# Side-chain preferences of a nanobody against Giardia Spb1

The target was this sequence from the rRNA methyltransferase Spb1 of Giardia intestinalis: MDFEARNKMSLSAVEKHNATLSTIQERLKNVFPDAKLIKVIDNTPPQSIGKGAHVTLQINCSDFKGLTLIRRHRLVSAVVDDLVESNRIHAISYLLSDK

The starting nanobody (VHH) was: QVQLQESGGGLVQAGGSLRLSCAASERTDSLFAIGWFRQGPGKEREFAAAIIWIIGKTYYADSVKGRFTISRDNDKNTVYLQMNSLKPDDTAVYYCAAAKRYRDNFYSSESAYDYWGQGTQVTVSS

Structure prediction before any mutation:
């Protein structure tokens, strides 16, 4: 077994995983530029790297004032749902505050 | 399918105002964003303004900031573009566009929008 090929494929999966986290962060900043906090928390078990990210999206932003939890979830999920459909994200939890 | 219908275009003197309307066939809370684009004579279509429907966050091209205001009416599934201090360079066909999900550059590029209206002509005379 060529050792270099296995290493290259493992590194590619890690690089794609990290790119997904960065993409989420960048998109959330574009949508919520005035947020006091945008944090993409990586909950992905190490053995699941390459099988879709497990993330908690934590956003503290006054743009949420007056929005129900359902509407907040709809807005934030619309930012990343293509990543869910393409299996780049496997699981999402939300921590959405209007402060 | 989202169907969009613009109205409110016309002829106006420089310094004047017009208000464009864009009525959407679907409830607008199923949309991510609605935008206005414009195409002047001999020019490429360019971004003017956008609004994220659910939160009302607005975005403007530098050329219209301070003069144009995009707004929404949740009850009527309608977006407005209030255009003040109009200049001859604002002469264009104005298009309403809608995006059902986020795409990069929704605040600058027509490639982020899937559904388009037929356009309404705005002519600003000197």
């Amino acid at each position: 077994m060529d050792f270099e090929a296995r290493n290259k494929m493992s590194l590619s999966a890690v690089e794609k995983h990290n790119a997904t986290l960065s993409t989420i962060q960048e998109r959330l900043k574009n949508v919520f530029p005035d947020a006091k906090l945008i944090k993409v928390i990586d909950n992905t078990p190490p053995q699941s790297i390459g099988k879709g990210a497990h993330v908690t999206l934590q956003i503290n932003c006054s743009d949420f004032k007056g929005l129900t939890l359902i509407r907040r979830h709809r807005l934030v999920s619309a930012v990343v749902d293509d990543l869910v459909e393409s299996n780049r994200i496997h699981a999402i939890s939300y921590l959405l505050s209007d402060k | 399918q989202v169907q969009l219908q613009e109205s409110g275009g016309g002829l106006v003197q420089a310094g004047g105002s017009l208000r464009l309307s864009c009525a959407a066939s679907e409830r607008t809370d199923s949309l991510f964003a609605i935008g206005w684009f414009r195409q002047g004579p001999g020019k490429e279509r360019e971004f003017a303004a956008a609004i994220i429907w659910i939160i009302g966050k607005t975005y403007y091209a530098d050329s219209v900031k301070g003069r144009f205001t995009i707004s929404r009416d949740n009850d009527k599934n309608t977006v407005y573009l209030q255009m003040n201090s109009l200049k001859p360079d604002d002469t264009a066909v104005y298009y309403c566009a809608a995006a059902k999900r986020y795409r990069d550059n929704f605040y600058s590029s027509e490639s982020a929008y899937d559904y388009w209206g037929q356009g309404t002509q705005v002519t600003v005379s000197s």

The site was largely helical. Target Val31, Leu75, Ala78 and Val79 offered nonpolar surface, bordered by basic Arg27, Arg71 and Arg74 and acidic Asp63, Asp81, Asp82 and Glu85.

All structures and binding outcomes described here were computed predictions, not experimental measurements. Each mutant was built on and compared with the incumbent, the best design so far. Numbering is sequential along each chain, not an antibody scheme, and residues belong to the nanobody unless assigned to the target.

## The CDR3 contacts

The first edit was Tyr102 to Asn. The tyrosine lay against target Arg27, Val31 and Val79, hydrogen-bonded to target Asn30 and paired backbones with target Ala78. The calculation strongly disfavored the mutant and found no reliable placement for it. Asparagine was probably too small and polar to replace the ring.

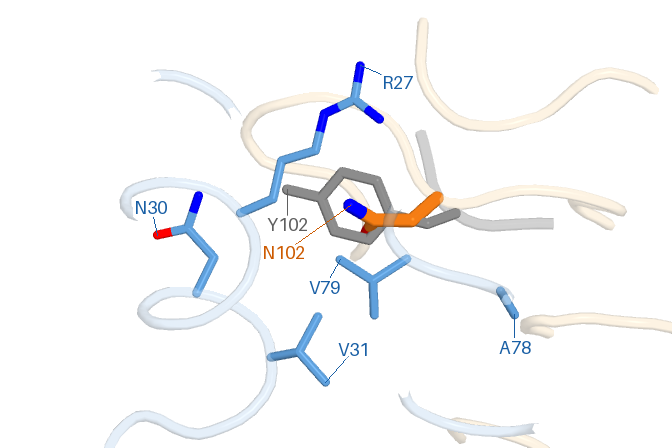
Tyr102 to Asn near target Arg27, Asn30, Val31, Ala78 and Val79, with the old side chain gray, the new orange and the target blue. Here and below, any dashes link polar atoms that lie close in one sampled model; the text counts only contacts that most of the models share.

Tyr102 to Gln was combined with Arg101 to Phe and Tyr107 to Pro. Arg101 had formed salt bridges with target Asp81 and Glu85, and Tyr107 had rested on target Asn30. This mutant underperformed in silico, its position uncertain. Losing either the rings or the charge could have been responsible.

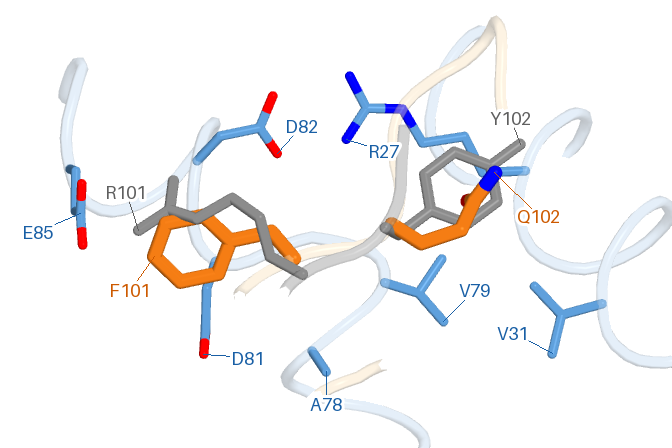
Tyr102 to Gln and Arg101 to Phe, with target Val31, Val79, Asp81 and Glu85.

## CDR1 and CDR2 around target Leu75

Ile55 to Leu altered a CDR2 residue touching target Asp63 and Leu75. The edit was expected to help, and the mutant became the incumbent. Leucine also reached target Phe32, perhaps through its different branching. Lys57 exchanged contact with target Pro33 for a salt bridge to target Asp63, while Tyr59 lost its hydrogen bond to the target Asn30 backbone.

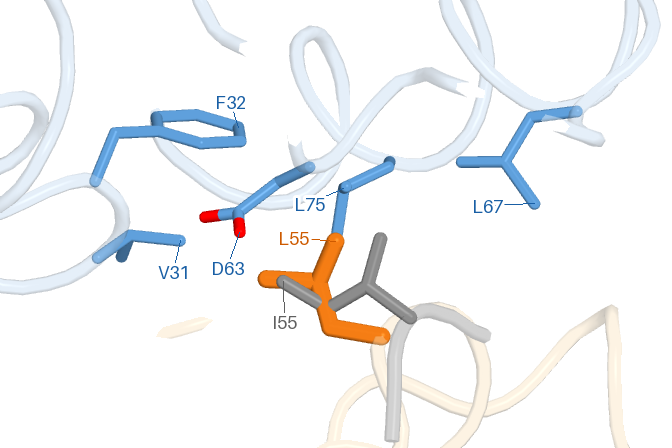
Ile55 to Leu among target Phe32, Asp63 and Leu75.

Phe32 to Met replaced a CDR1 ring lying on target Val31 and Leu75. The calculation disfavored it and could not settle on a binding geometry. Flexible methionine may have filled this patch less well than a rigid ring.

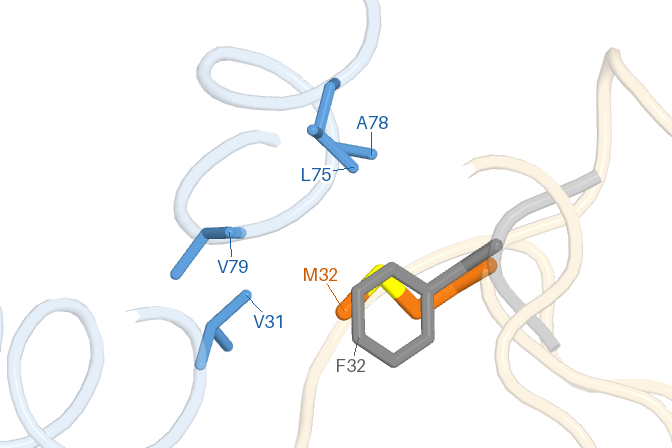
Phe32 to Met beside target Val31 and Leu75.

Ser30 to Phe enlarged a residue with no persistent target contact. It outperformed the incumbent in silico and was carried forward. The ring lay against target Arg74, plausibly benefiting from the attraction between aromatic faces and cations.

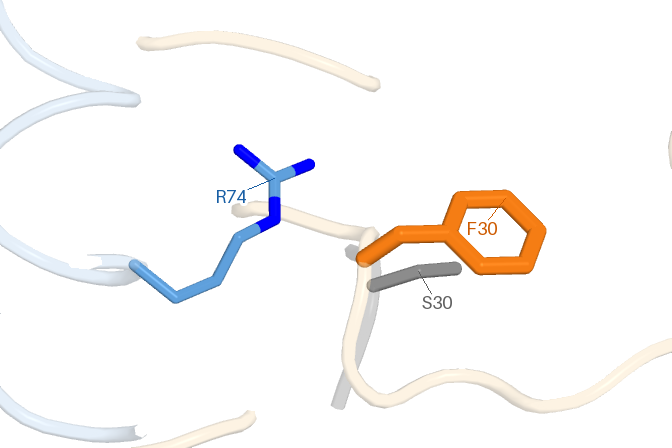
Ser30 to Phe beside target Arg74.

Leu31 to Phe, Phe32 to Glu, Leu55 to Tyr and Asp104 to Val came together. Phe32 and Leu55 had flanked target Leu75, Asp104 had grazed target Arg27, and Leu31 had lacked a regular partner. The set was expected to hurt badly, and no dependable complex emerged. Placing charge on a nonpolar patch was one possible cause.

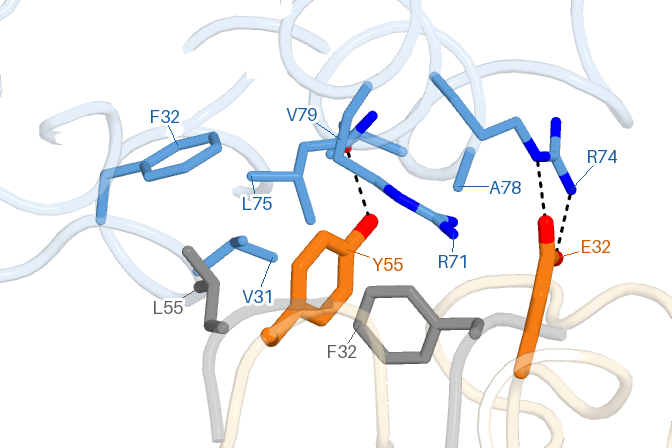
Leu55 to Tyr and Phe32 to Glu, with target Val31, Phe32 and Leu75.

Leu55 to Ile restored the original residue where leucine touched target Phe32, Asp63 and Leu75. In silico, it underperformed by a wide margin. Isoleucine retained only target Asp63, suggesting poorer nonpolar packing in this background.

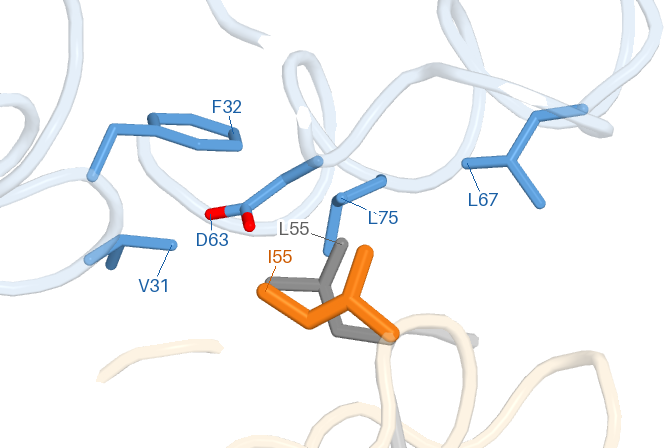
Leu55 to Ile among target Phe32, Asp63 and Leu75.

## The charged rim and neighboring packing

Asp29 to Glu lengthened an acid that now only brushed target Arg71 and Arg74. The calculation disfavored the change. Glutamate nevertheless formed a salt bridge with target Arg74, so the contacts did not explain the result.

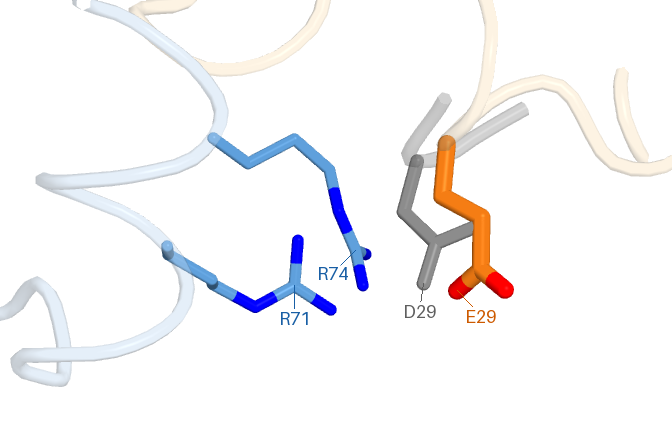
Asp29 to Glu facing target Arg71 and Arg74.

Ala33 to Val, Ile52 to Arg, Asp104 to Lys and Phe106 to Leu followed. Ile52 had lightly touched target Val31 and Leu75, and Asp104 target Arg27; the others had no lasting partners. The mutant was strongly disfavored by the calculation. No new contact formed, and Leu55 lost target Phe32. Arginine may have been ill suited to its nonpolar neighbors.

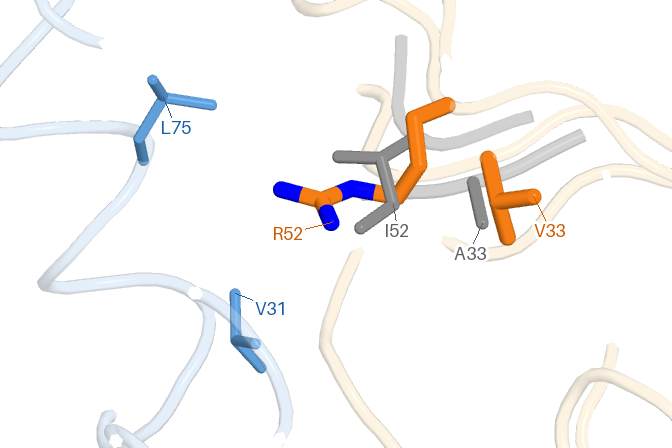
Ile52 to Arg and Ala33 to Val, with target Val31 and Leu75.

Another mutant joined Thr28 to Ala, Ile54 to Leu and Asp104 to Lys. Ile54 had contacted target Leu67, Arg74 and Leu75, Asp104 had skimmed target Arg27, and Thr28 had no regular contact. These edits were expected to help, and all entered the incumbent. Leu54 settled against target Arg71 and Leu75, and Lys104 paired with target Glu26. Either might have contributed, although Lys104 had formed no such pair in the preceding mutant.

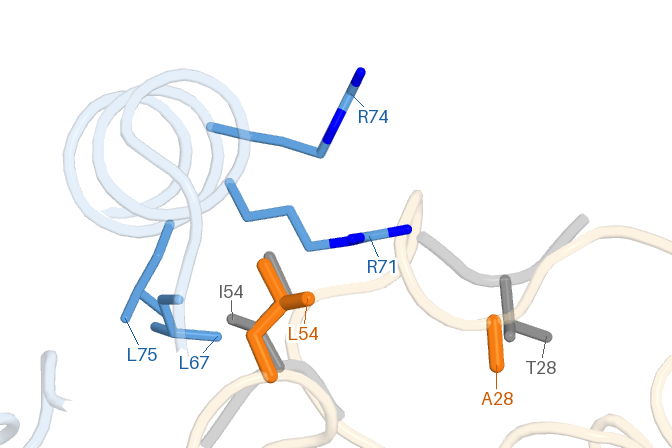
Ile54 to Leu and Thr28 to Ala, with target Leu67, Arg71, Arg74 and Leu75.

Leu55 to Ile returned alongside Lys57 to Arg and Lys100 to Arg. Leu55 had touched target Phe32, Asp63 and Leu75, Lys57 had bridged to target Asp63, and Lys100 had grazed target Ala78. The combination underperformed in silico. Ile55 kept leucine's partners and Arg57 added target Pro33 and Asp34, among other gains. However, Tyr102 lost its hydrogen bond to target Asn30, and Phe32 and Arg101 lost some packing, which perhaps outweighed them.

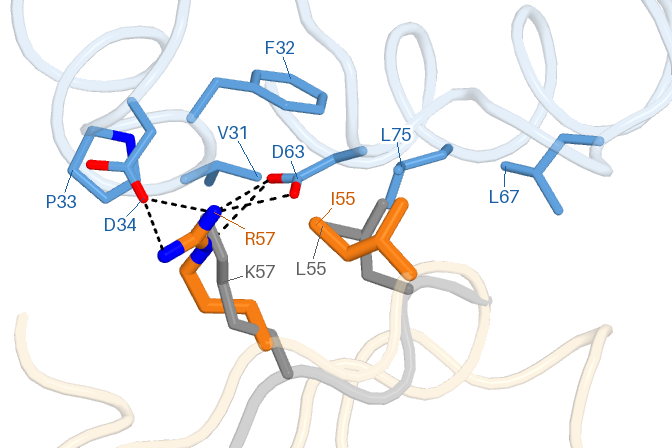
Leu55 to Ile and Lys57 to Arg, with target Phe32, Pro33, Asp34 and Asp63.

Asp29 to Ser, Phe32 to Met and Leu54 to Ile were tested jointly. Asp29 had paired with target Arg71, Phe32 had covered target Val31, Leu75 and Ala78, and Leu54 had met target Arg71 and Leu75. The calculation heavily disfavored this mutant, leaving its placement unresolved. Met32 had already fared poorly alone, but the other edits could have added to the cost.

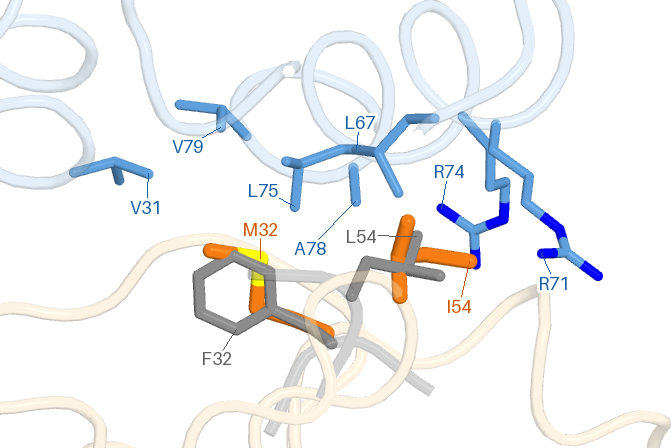
Leu54 to Ile and Phe32 to Met, with target Val31, Arg71, Leu75 and Ala78.

Lys57 to Ile removed the charge paired with target Asp63. This was expected to hurt greatly. Isoleucine lay on target Pro33, Ile52 gained target Val31 and Tyr59 recovered its hydrogen bond, while Phe32 left target Ala78. Nonpolar contact apparently could not replace a cation near the target's acids.

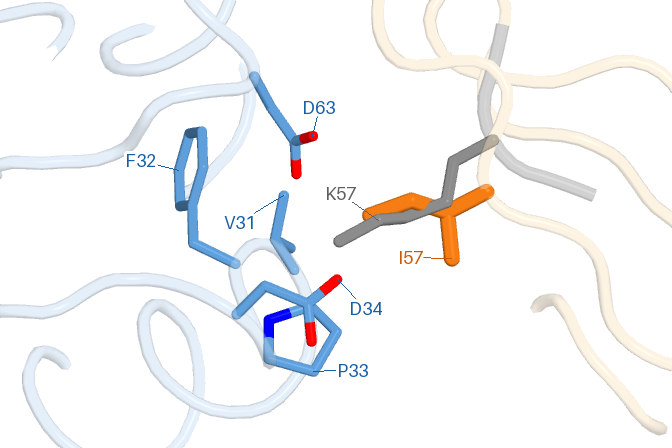
Lys57 to Ile near target Pro33, Asp34 and Asp63.

## Contacts across the loops

Leu54 to Val, Arg101 to Lys and Tyr107 to Ile came next. Leu54 had touched target Arg71 and Leu75, Arg101 target Asp81, Asp82 and Glu85, and Tyr107, faintly, target Asn30. The mutant underperformed severely in silico. Val54 reached only target Leu67, Ile107 lost contact, and Lys101 kept the salt bridges but left target Asp82. Phe32 shifted from target Ala78 to Val79, and Lys57 paired with target Asp34. Shorter side chains may have loosened the fit.

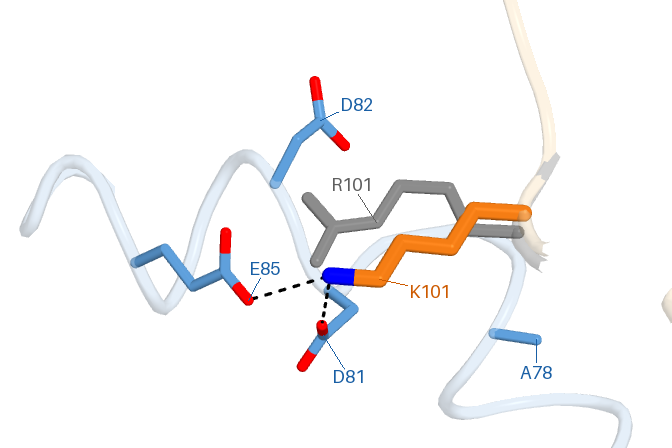
Arg101 to Lys facing target Asp81, Asp82 and Glu85.

Asp29 to Asn neutralized the partner of target Arg71, while Tyr59 to Gln and Tyr107 to Val replaced rings at the edge of target Asn30. The calculation strongly disfavored the set. Asn29 merely brushed the target arginines, Gln59 and Val107 held no contacts, and Phe32 and Arg101 lost some packing. The missing salt bridge plausibly contributed.

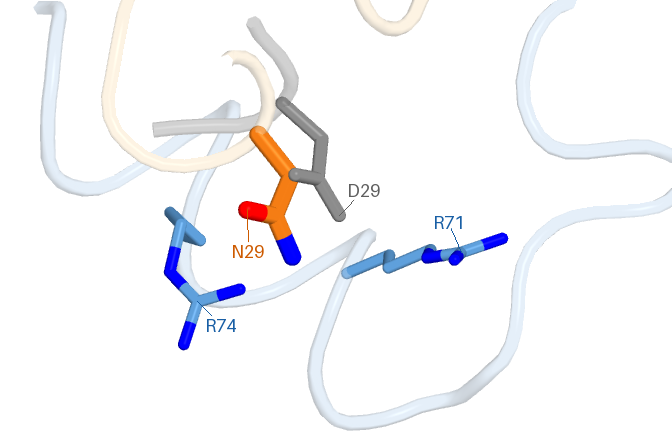
Asp29 to Asn facing target Arg71 and Arg74.

Arg27 to Gln, Phe32 to Pro, Leu54 to Pro and Tyr107 to Ile were introduced together. Arg27 had sat near the like charge of target Arg71, Phe32 and Leu54 against target Leu75, and Tyr107 just within reach of target Asn30. The edits were expected to hurt considerably, and the complex could not be modelled reliably. The prolines may have removed packing and distorted the loops.

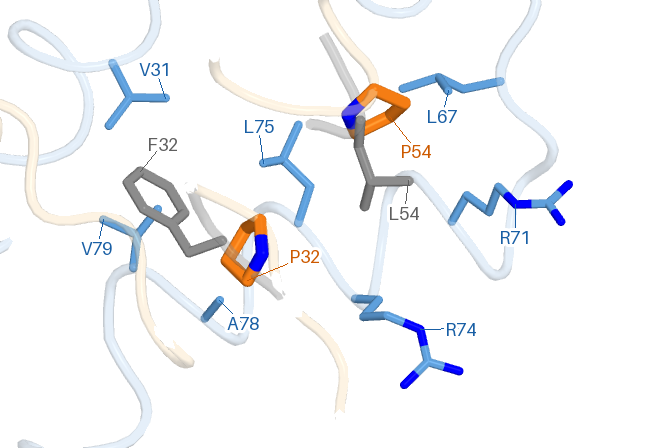
Leu54 to Pro and Phe32 to Pro, laid onto the earlier design's pose, with target Val31, Arg71 and Leu75.

Ala33 to Leu and Ala112 to Ser, both without persistent target contacts, accompanied Leu55 to Ile and Lys100 to Arg. Leu55 had touched target Phe32, Asp63 and Leu75, and Lys100 had skimmed target Ala78. This mutant outperformed the incumbent in silico and replaced it. Ile55 lost target Phe32 and no edited residue gained a partner. Elsewhere, Lys57 met target Pro33, Arg101 target Ala78 and Phe106 target Asn30. The benefit may have been indirect, and no single edit could be credited.

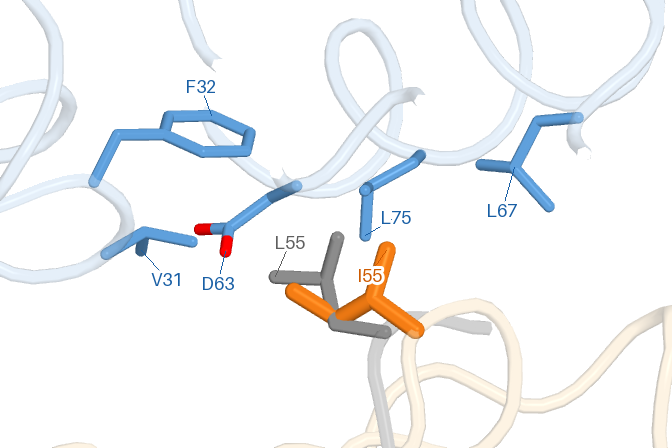
Leu55 to Ile with target Val31, Phe32, Asp63, Leu67 and Leu75.

## What the target asked of a binder

That mutant was the best overall, strongly favored over the start by the calculation and with a confidently predicted interface: QVQLQESGGGLVQAGGSLRLSCAASERADFLFLIGWFRQGPGKEREFAAAIIWLIGKTYYADSVKGRFTISRDNDKNTVYLQMNSLKPDDTAVYYCAAARRYRKNFYSSESSYDYWGQGTQVTVSS

It differed from the start by Thr28 to Ala, Ser30 to Phe, Ala33 to Leu, Ile54 to Leu, Lys100 to Arg, Asp104 to Lys and Ala112 to Ser.

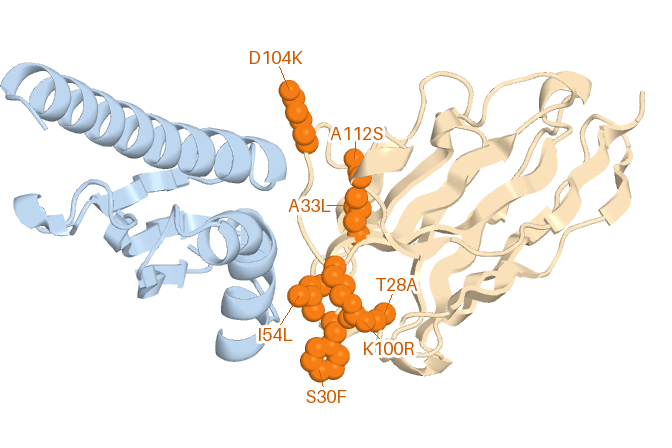
The final complex, with the target pale blue, the binder pale orange and side chains differing from the start as orange spheres.

The predictions favored aromatic rings at the center, with Phe32 over target Val31, Leu75, Ala78 and Val79, and Tyr102 against target Arg27, Val31 and Val79. Another ring, Phe30, suited target Arg74. Aliphatic residues at 54 and 55 covered target Leu75, although the choice between leucine and isoleucine at 55 depended on the background.

At the rim, the predictions favored Asp29 facing target Arg71, Lys57 near the target's acidic Asp34 and Asp63, and Arg101 facing target Asp81 and Glu85, though position 101 was never varied alone. They argued against replacing the central rings with polar or flexible side chains, lengthening Asp29 or making position 57 nonpolar. With less certainty, they also argued against neutralizing Asp29 or placing prolines in the contact loops.